# Substitutions in a minibinder for an Actinomycetes SGNH hydrolase-type esterase

The target is an SGNH hydrolase-type esterase domain-containing protein from Actinomycetes.

Target sequence: MTTYRRIAALGSSYAAGPGVQPVVNRAAMRSGNNYAHVLARAFGAELTDLTVSGATTSTVLDVPQRVGFVTFAPQIRSLPADADLVLITAAGNDLEYLGSAVKLGVRFTLDRYMHGLLQRWMPADIPVATPQQRDRAAAGLARIVTETRSRAPQARVVLVDYLPMVGGATVPFTDVPFDRTVIDALAVIHDQLSSVFIDVAGQTGADLAQASRLGRGHELGSPFPWIQPLQPVHRIASSFHPTADGMKAVARELLKIVGAPLGG

Starting binder: MKIKKLTIEEFEEVLFYLSSYIRALFFFDSNLSKDELKSIYKEMMYEVSPYVKGFTKDDFDYFSSKFLDELEDFLDEFS

This is the structural model for those sequences.
């Protein structure tokens, strides 16, 4: 079995694990049981977890990220040069995927009381990722791979894509607080995001762990979802994000991919 | 369709969901300050208040103060 001594994680909330206990960095909404932490324990590896919920490809690469009064430097700046495995989940926020789902979820919940009274504050536009947004997200993700290799030249680089939030079993206004049109629009954005990961893996030669395929049958509405539903006020940021079981499943898949003997 | 008048209990539930929205703005929309988030929340409360049955200015002052303080406590956890 291939082993690793120093694992690093880059990216946003689907890597950081908001709502998955325990919390190890409050401003980053980073879990000690996200997939990188689970995987590092399985290898007995040291982990540098740089993930920050809300990160874009820009805040991973170039721009500091402010969360309240905390400012996170660009994650890439802190990547250990001696990392031998780097796990990357990013670009979902570049497409506004989770932000759209959470804001629409709350808006449609309120519509049961208010019927759009607060429309100027809470737009209900059908979410769309434009081709331009997708191309910028792909370019950003590819550049993260390139910069990772420059800074950690011995590292194996693995792109980890996004567990699916919704699917054919998702019942409108039961499993999610929105109609079929919004469900389908979010599924389209997820498919576009999955395609970005496939394209970048092909372009860069990075390995790809397809959580998007692994999570089929575990969407909201399934018997054993790996995605959290819309959450109450104090846990709102964990809405539509992986459960602890989802993180564990992604880590197990990663273990199969990166623990297998190289060459052969 | 006409907005049905809310009970005070329903208004409190609306304020919880509005707080959820403000927190979503905090996490997913950059560049909003604590004061801006509190101002948006208070403006939304004010826009809903005419639709609350039997609602007085003292009720508004009570609920706005309570829920703005709770929001501030939340935001201060990230400082």
């Amino acid at each position: 079995m291939t082993t690793y001594r120093r694992i690093a994680a880059l990216g946003s909330s689907y890597a950081a694990g908001p709502g998955v206990q325990p919390v190890v960095n409050r401003a980053a909404m980073r879990s000690g049981n996200n997939y990188a932490h689970v995987l590092a324990r399985a290898f007995g590896a040291e982990l540098t977890d740089l993930t920050v919920s809300g990160a874009t490809t820009s805040t991973v690469l170039d721009v500091p990220q402010r969360v309240g009064f905390v400012t996170f430097a660009p994650q890439i700046r802190s990547l250990p040069a001696d990392a031998d495995l780097v796990l990357i989940t990013a670009a979902g926020n570049d497409l506004e995927y989770l932000g759209s789902a959470v804001k629409l979820g709350v808006r449609f919940t309120l519509d049961r009381y208010m019927h759009g009274l607060l429309q100027r504050w809470m737009p209900a536009d059908i979410p769309v990722a434009t081709p331009q947004q997708r191309d910028r997200a792909a370019a950003g993700l590819a550049r993260i791979v390139t910069e990772t290799r420059s800074r950690a030249p011995q590292a194996r680089v693995v792109l980890v894509d996004y567990l699916p939030m919704v699917g054919g079993a998702t019942v409108p206004f039961t499993d999610v607080p929105f109609d079929r049109t919004v469900i389908d629009a979010l599924a389209v954005i997820h498919d576009q995001l999955s395609s970005v990961f496939i394209d970048v893996a092909g372009q860069t030669g990075a390995d790809l762990a397809q959580a998007s395929r692994l999570g089929r049958g575990h969407e909201l509405g399934s018997p054993f979802p790996w995605i959290q539903p819309l959450q109450p006020v104090h846990r709102i940021a964990s809405s539509f994000h992986p459960t602890a079981d989802g993180m564990k499943a992604v880590a197990r898949e990663l273990l199969k991919i990166v623990g297998a003997p190289l060459g052969g | 369709m006409k907005i049905k008048k809310l009970t005070i209990e329903e208004f409190e539930e609306v304020l919880f969901y509005l707080s959820s929205y403000i927190r979503a703005l905090f996490f997913f929309d950059s560049n909003l300050s604590k004061d801006e988030l509190k101002s948006i929340y208070k403006e939304m409360m004010y826009e809903v208040s005419p639709y609350v049955k039997g609602f007085t200015k003292d009720d508004f002052d009570y609920f706005s103060s309570k829920f703005l303080d709770e929001l501030e406590d939340f935001l201060d956890e990230f400082s």

Every structure and binding outcome described here is predicted by computation rather than measured.

## Round 1: L18E

With L18E, computed binding drops sharply from that of the starting design, our initial reference. Leu18, in the binder's first helix, rests against the target's Leu110 and Leu118. The glutamate variant cannot be placed reliably, probably because burying a carboxylate among leucines is costly.

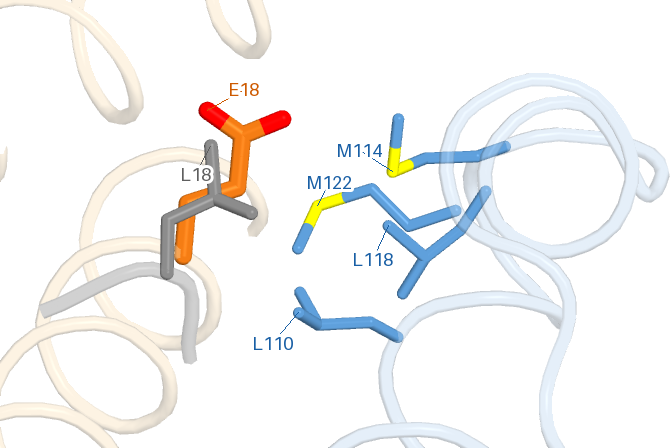
L18E near target Leu110, Met114, Leu118 and Met122, with the old side chain gray, the new one orange and target residues blue. These views use one predicted model apiece and draw its polar contacts as dashes; the text goes by what most predictions agree on, which may be fewer bonds.

## Round 2: V14D

V14D also sends computed binding far down. Binder Val14, a turn before Leu18, nestles against target Leu110, Tyr113 and Met114. Aspartate leaves the binding mode uncertain, suggesting that this hydrophobic patch has no way to accommodate its charge.

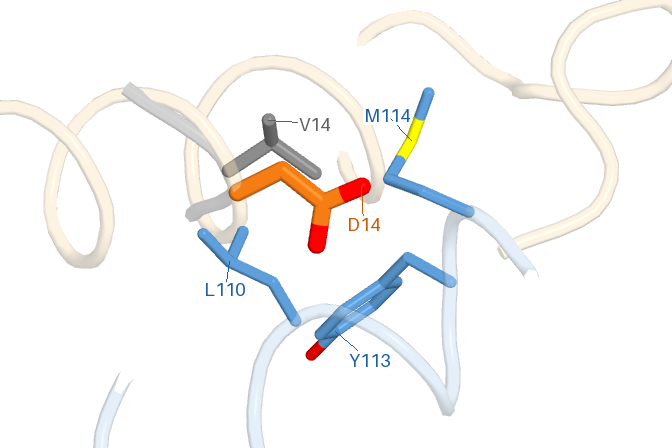
V14D, overlaid on the reference pose, beside target Leu110, Tyr113 and Met114.

## Round 3: L6I and E43S

Together, L6I and E43S leave computed binding about where it was. In the binder's opening loop, Leu6 leans on target Tyr113, which isoleucine only grazes. In its second helix, serine preserves Glu43's contact with target Trp121. Both substitutions seem tolerated, but neither is kept.

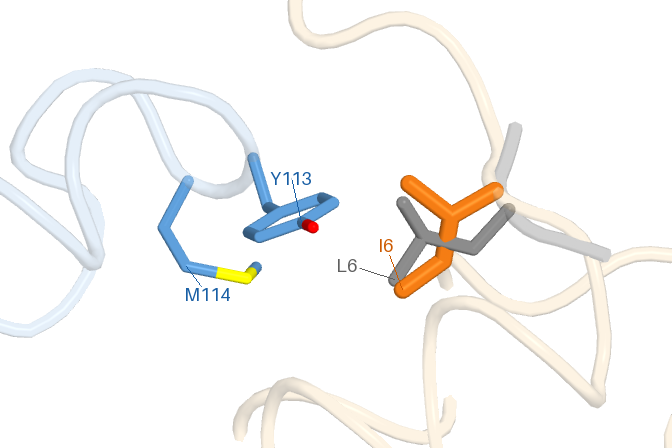
L6I beside target Tyr113 and Met114.

## Round 4: I3V

I3V makes no appreciable difference to computed binding. Isoleucine and valine both reach target Leu117 from the opening loop, so the extra carbon appears dispensable. The reference keeps Ile3.

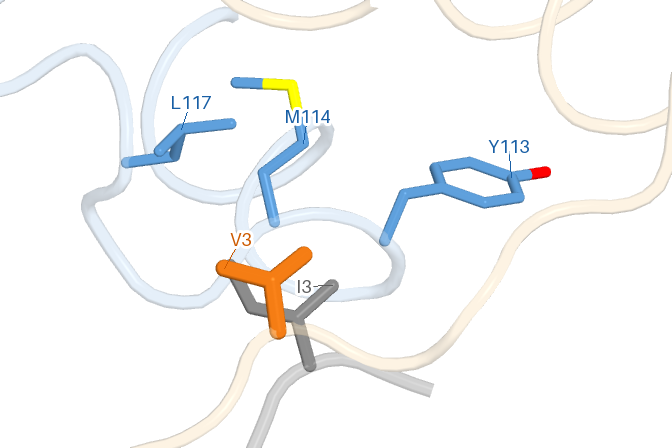
I3V with target Tyr113, Met114 and Leu117.

## Round 5: E13Q and L18F

Computed binding goes down with E13Q and L18F, both in the first helix. Binder Glu13 hydrogen-bonds to target Tyr113, whereas glutamine hardly meets it. Phenylalanine at 18 retains target Leu110 and Leu118 and adds Met122, but binder Phe16 loses target Val233 and binder Met44 loses Leu118. Either the missing hydrogen bond or crowding by the ring could be responsible.

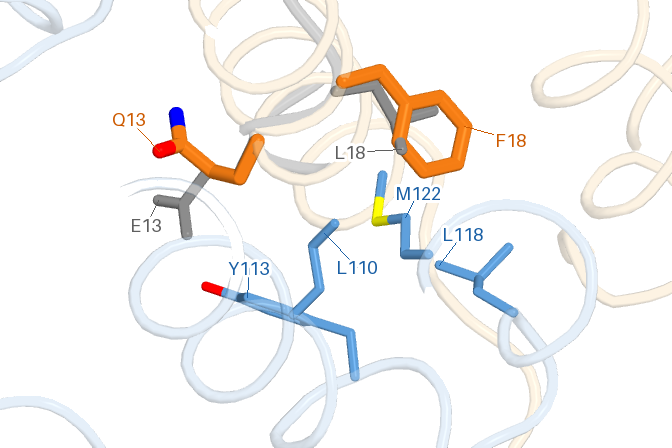
L18F and E13Q among target Leu110, Tyr113, Leu118 and Met122.

## Round 6: D29G and M44P

The pair D29G and M44P lowers computed binding. Glycine removes the salt bridge from Asp29, in the loop after the binder's first helix, to target Lys103. In the second helix, proline keeps Met44's contact with target Trp121 but gives up Leu118, and binder Leu18 parts from both its leucine partners. Proline may distort the helix, though its effect cannot be separated from the lost charge pair.

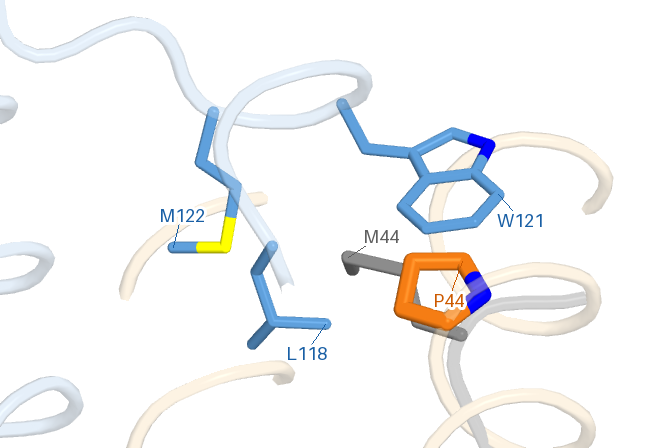
M44P next to target Leu118, Trp121 and Met122.

## Round 7: A24I and E47L

A24I with E47L brings a large fall in computed binding. Ala24, in the binder's first helix, just brushes target Val102, Lys103 and Ile236, while isoleucine presses against all three. In the second helix, Glu47 contacts target Leu118, forms a salt bridge with Arg120 and hydrogen-bonds to Trp121; leucine offers only nonpolar contact with Leu117, Leu118 and Trp121.

Binder Tyr17, Leu18 and Ser20 each lose a contact, although others form near the end of their helix. Isoleucine may be wedging that helix out of position, but the lost polar bonds could also matter.

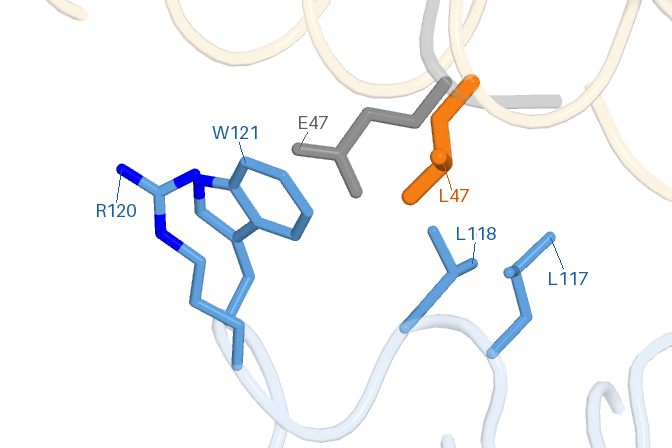
E47L facing target Leu117, Leu118, Arg120 and Trp121.

## Round 8: E43I

E43I takes computed binding down. Position 43 still touches target Trp121, but binder Tyr17 loses target Tyr113 and binder Leu18 loses target Leu118. Since serine was tolerated here alongside L6I, isoleucine's branched bulk is a likelier cause than the missing charge, though the local contacts do not settle it.

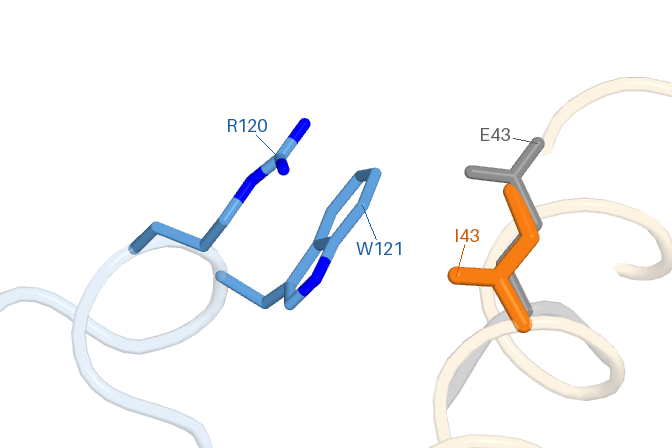
E43I beside target Arg120 and Trp121.

## Round 9: I3W

Computed binding is essentially unchanged by I3W. Tryptophan keeps the contact with target Leu117 and spreads onto Met114 and His115. Extra surface seems to count for little at this loop position, and the starting design remains the reference.

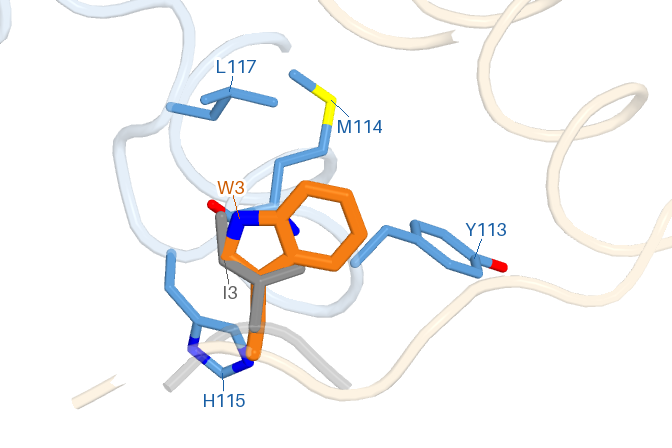
I3W with target Tyr113, Met114, His115 and Leu117.

## Round 10: Y17M and E70D

With Y17M and E70D, computed binding goes up. In the first helix, methionine meets the same target residues as tyrosine: Thr109, Leu110 and Tyr113. Position 70, in the third helix, has no lasting target contact with either side chain.

A flexible methionine may fit this surface better than a rigid ring, but neither substitution is tested alone. The gain comes even though binder Glu47 loses its polar bonds to target Arg120 and Trp121. Both substitutions enter the new reference.

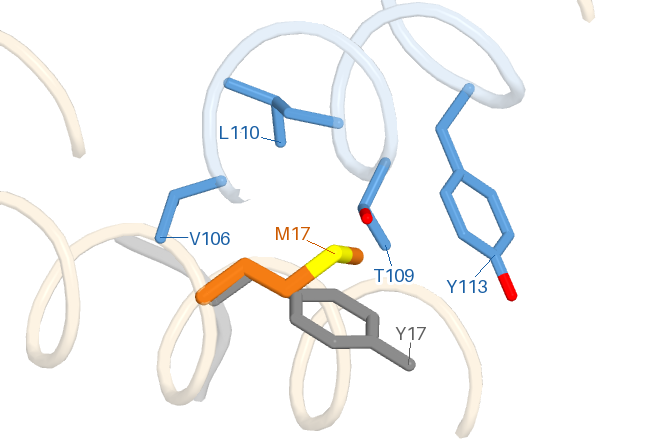
Y17M against target Val106, Thr109, Leu110 and Tyr113.

## Round 11: F16R

F16R leaves computed binding roughly level. In this reference, Phe16 of the binder's first helix only skims target Val233, and arginine does likewise. Its charge can presumably stay in solvent at the interface rim. The substitution is not carried forward.

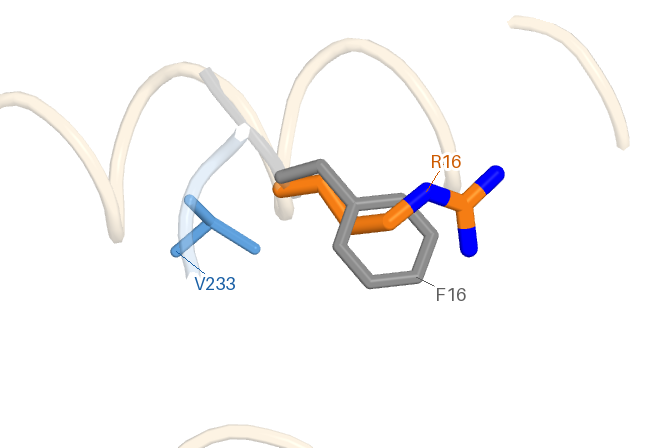
F16R near target Val233.

## Round 12: E47F

E47F raises computed binding. Binder Glu47 now simply lies against target Leu118 and Trp121, and phenylalanine keeps both while adding Leu117. Nearby, the hydrogen bond from binder Tyr21 to Trp121's backbone disappears, while binder Glu43 gains one to that tryptophan.

An aromatic ring plausibly suits this leucine and tryptophan surface better than a carboxylate. Leucine reached the same three residues in round 7, but it came with A24I and replaced a glutamate that still made polar bonds. Phe47 joins the reference.

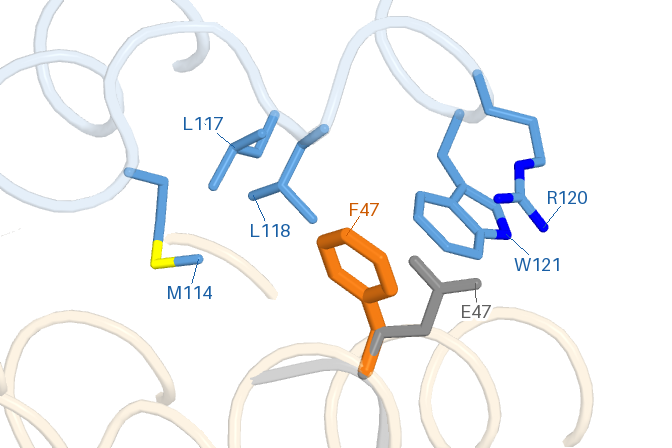
E47F among target Met114, Leu117, Leu118, Arg120 and Trp121.

## Round 13: Y21Q and F78L

Computed binding falls steeply with Y21Q and F78L. Tyr21, in the binder's first helix, contacts target Lys103, Val106 and Met122. Phe78, in its third, sits against target Ala27 and Val67 and shares a backbone hydrogen bond with Phe69. No dependable complex emerges for the variant, so at least one ring is probably an anchor.

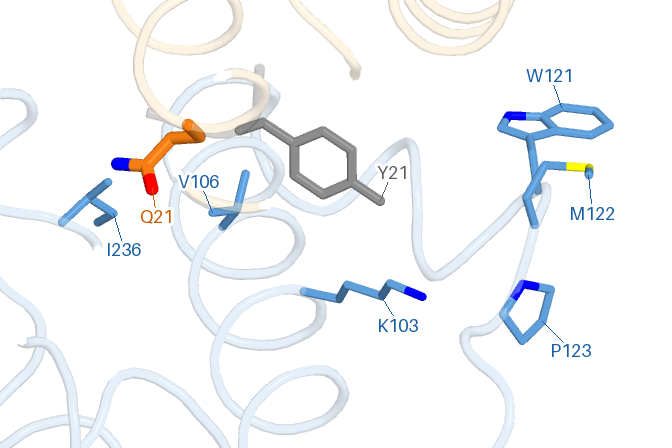
Y21Q surrounded by target Lys103, Val106, Trp121, Met122, Pro123 and Ile236.

## Round 14: L18V

After L18V, computed binding goes down. Valine still reaches target Leu110, but binder Ser20 trades its packing against target Val106 and Val233 for a hydrogen bond to the Val233 backbone. The shorter, beta-branched side chain may seat the first helix less well, and Leu18 stays.

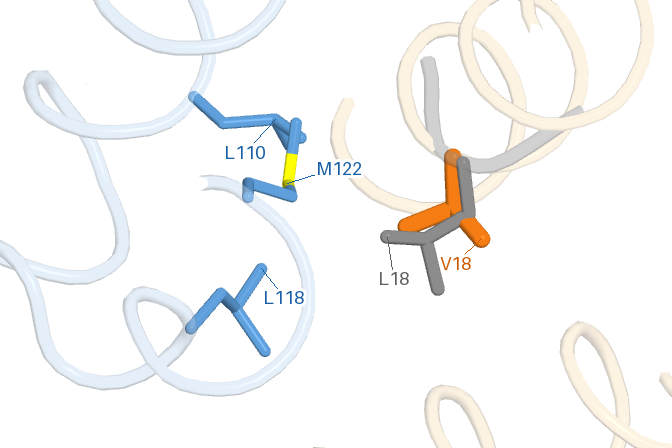
L18V near target Leu110, Leu118 and Met122.

## Round 15: S79E

S79E has little effect on computed binding. The binder's terminal residue touches target Phe69 either way, and the added charge probably remains exposed. The reference is unchanged.

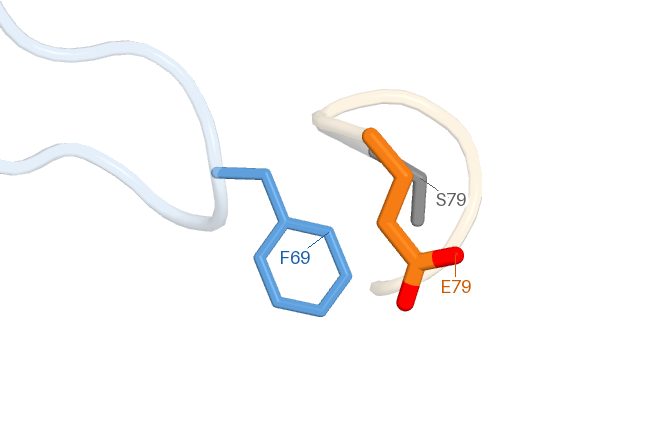
S79E beside target Phe69.

## The design with Y17M, E47F and E70D

The best design is the one from round 12, with a confidently modelled interface and computed binding far above the start.

Final binder: MKIKKLTIEEFEEVLFMLSSYIRALFFFDSNLSKDELKSIYKEMMYFVSPYVKGFTKDDFDYFSSKFLDDLEDFLDEFS

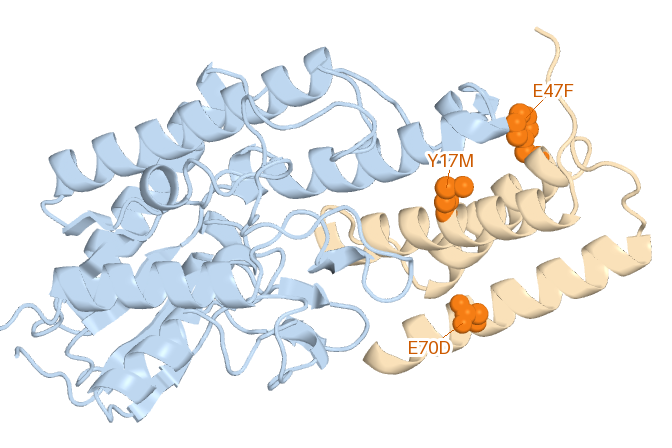
The final complex, with the target pale blue, the binder pale orange and the Y17M, E47F and E70D side chains as orange spheres.

## What this target wants from a binder

The predictions favor a hydrophobic face on the first helix, with Val14, Met17 and Leu18 gathered around target Leu110. Methionine's advantage is inferred from a paired substitution, while leucine at 18 outperforms every variant that replaces it. On the second helix they favor an aromatic residue at 47, against target Leu117, Leu118 and Trp121.

They also favor keeping the binder's Tyr21 and Phe78 rings, its nonpolar Met44 and the Asp29 salt bridge to target Lys103, although these were only changed in pairs. Binder positions 3, 6, 16 and 79 tolerate the substitutions tried, without gain.

The clearest thing to avoid is an acidic side chain at 14 or 18, followed by valine at 18 and isoleucine at 43. Extra bulk at 24 and proline at 44 are suspect too. Touching more of the target does not by itself raise predicted binding.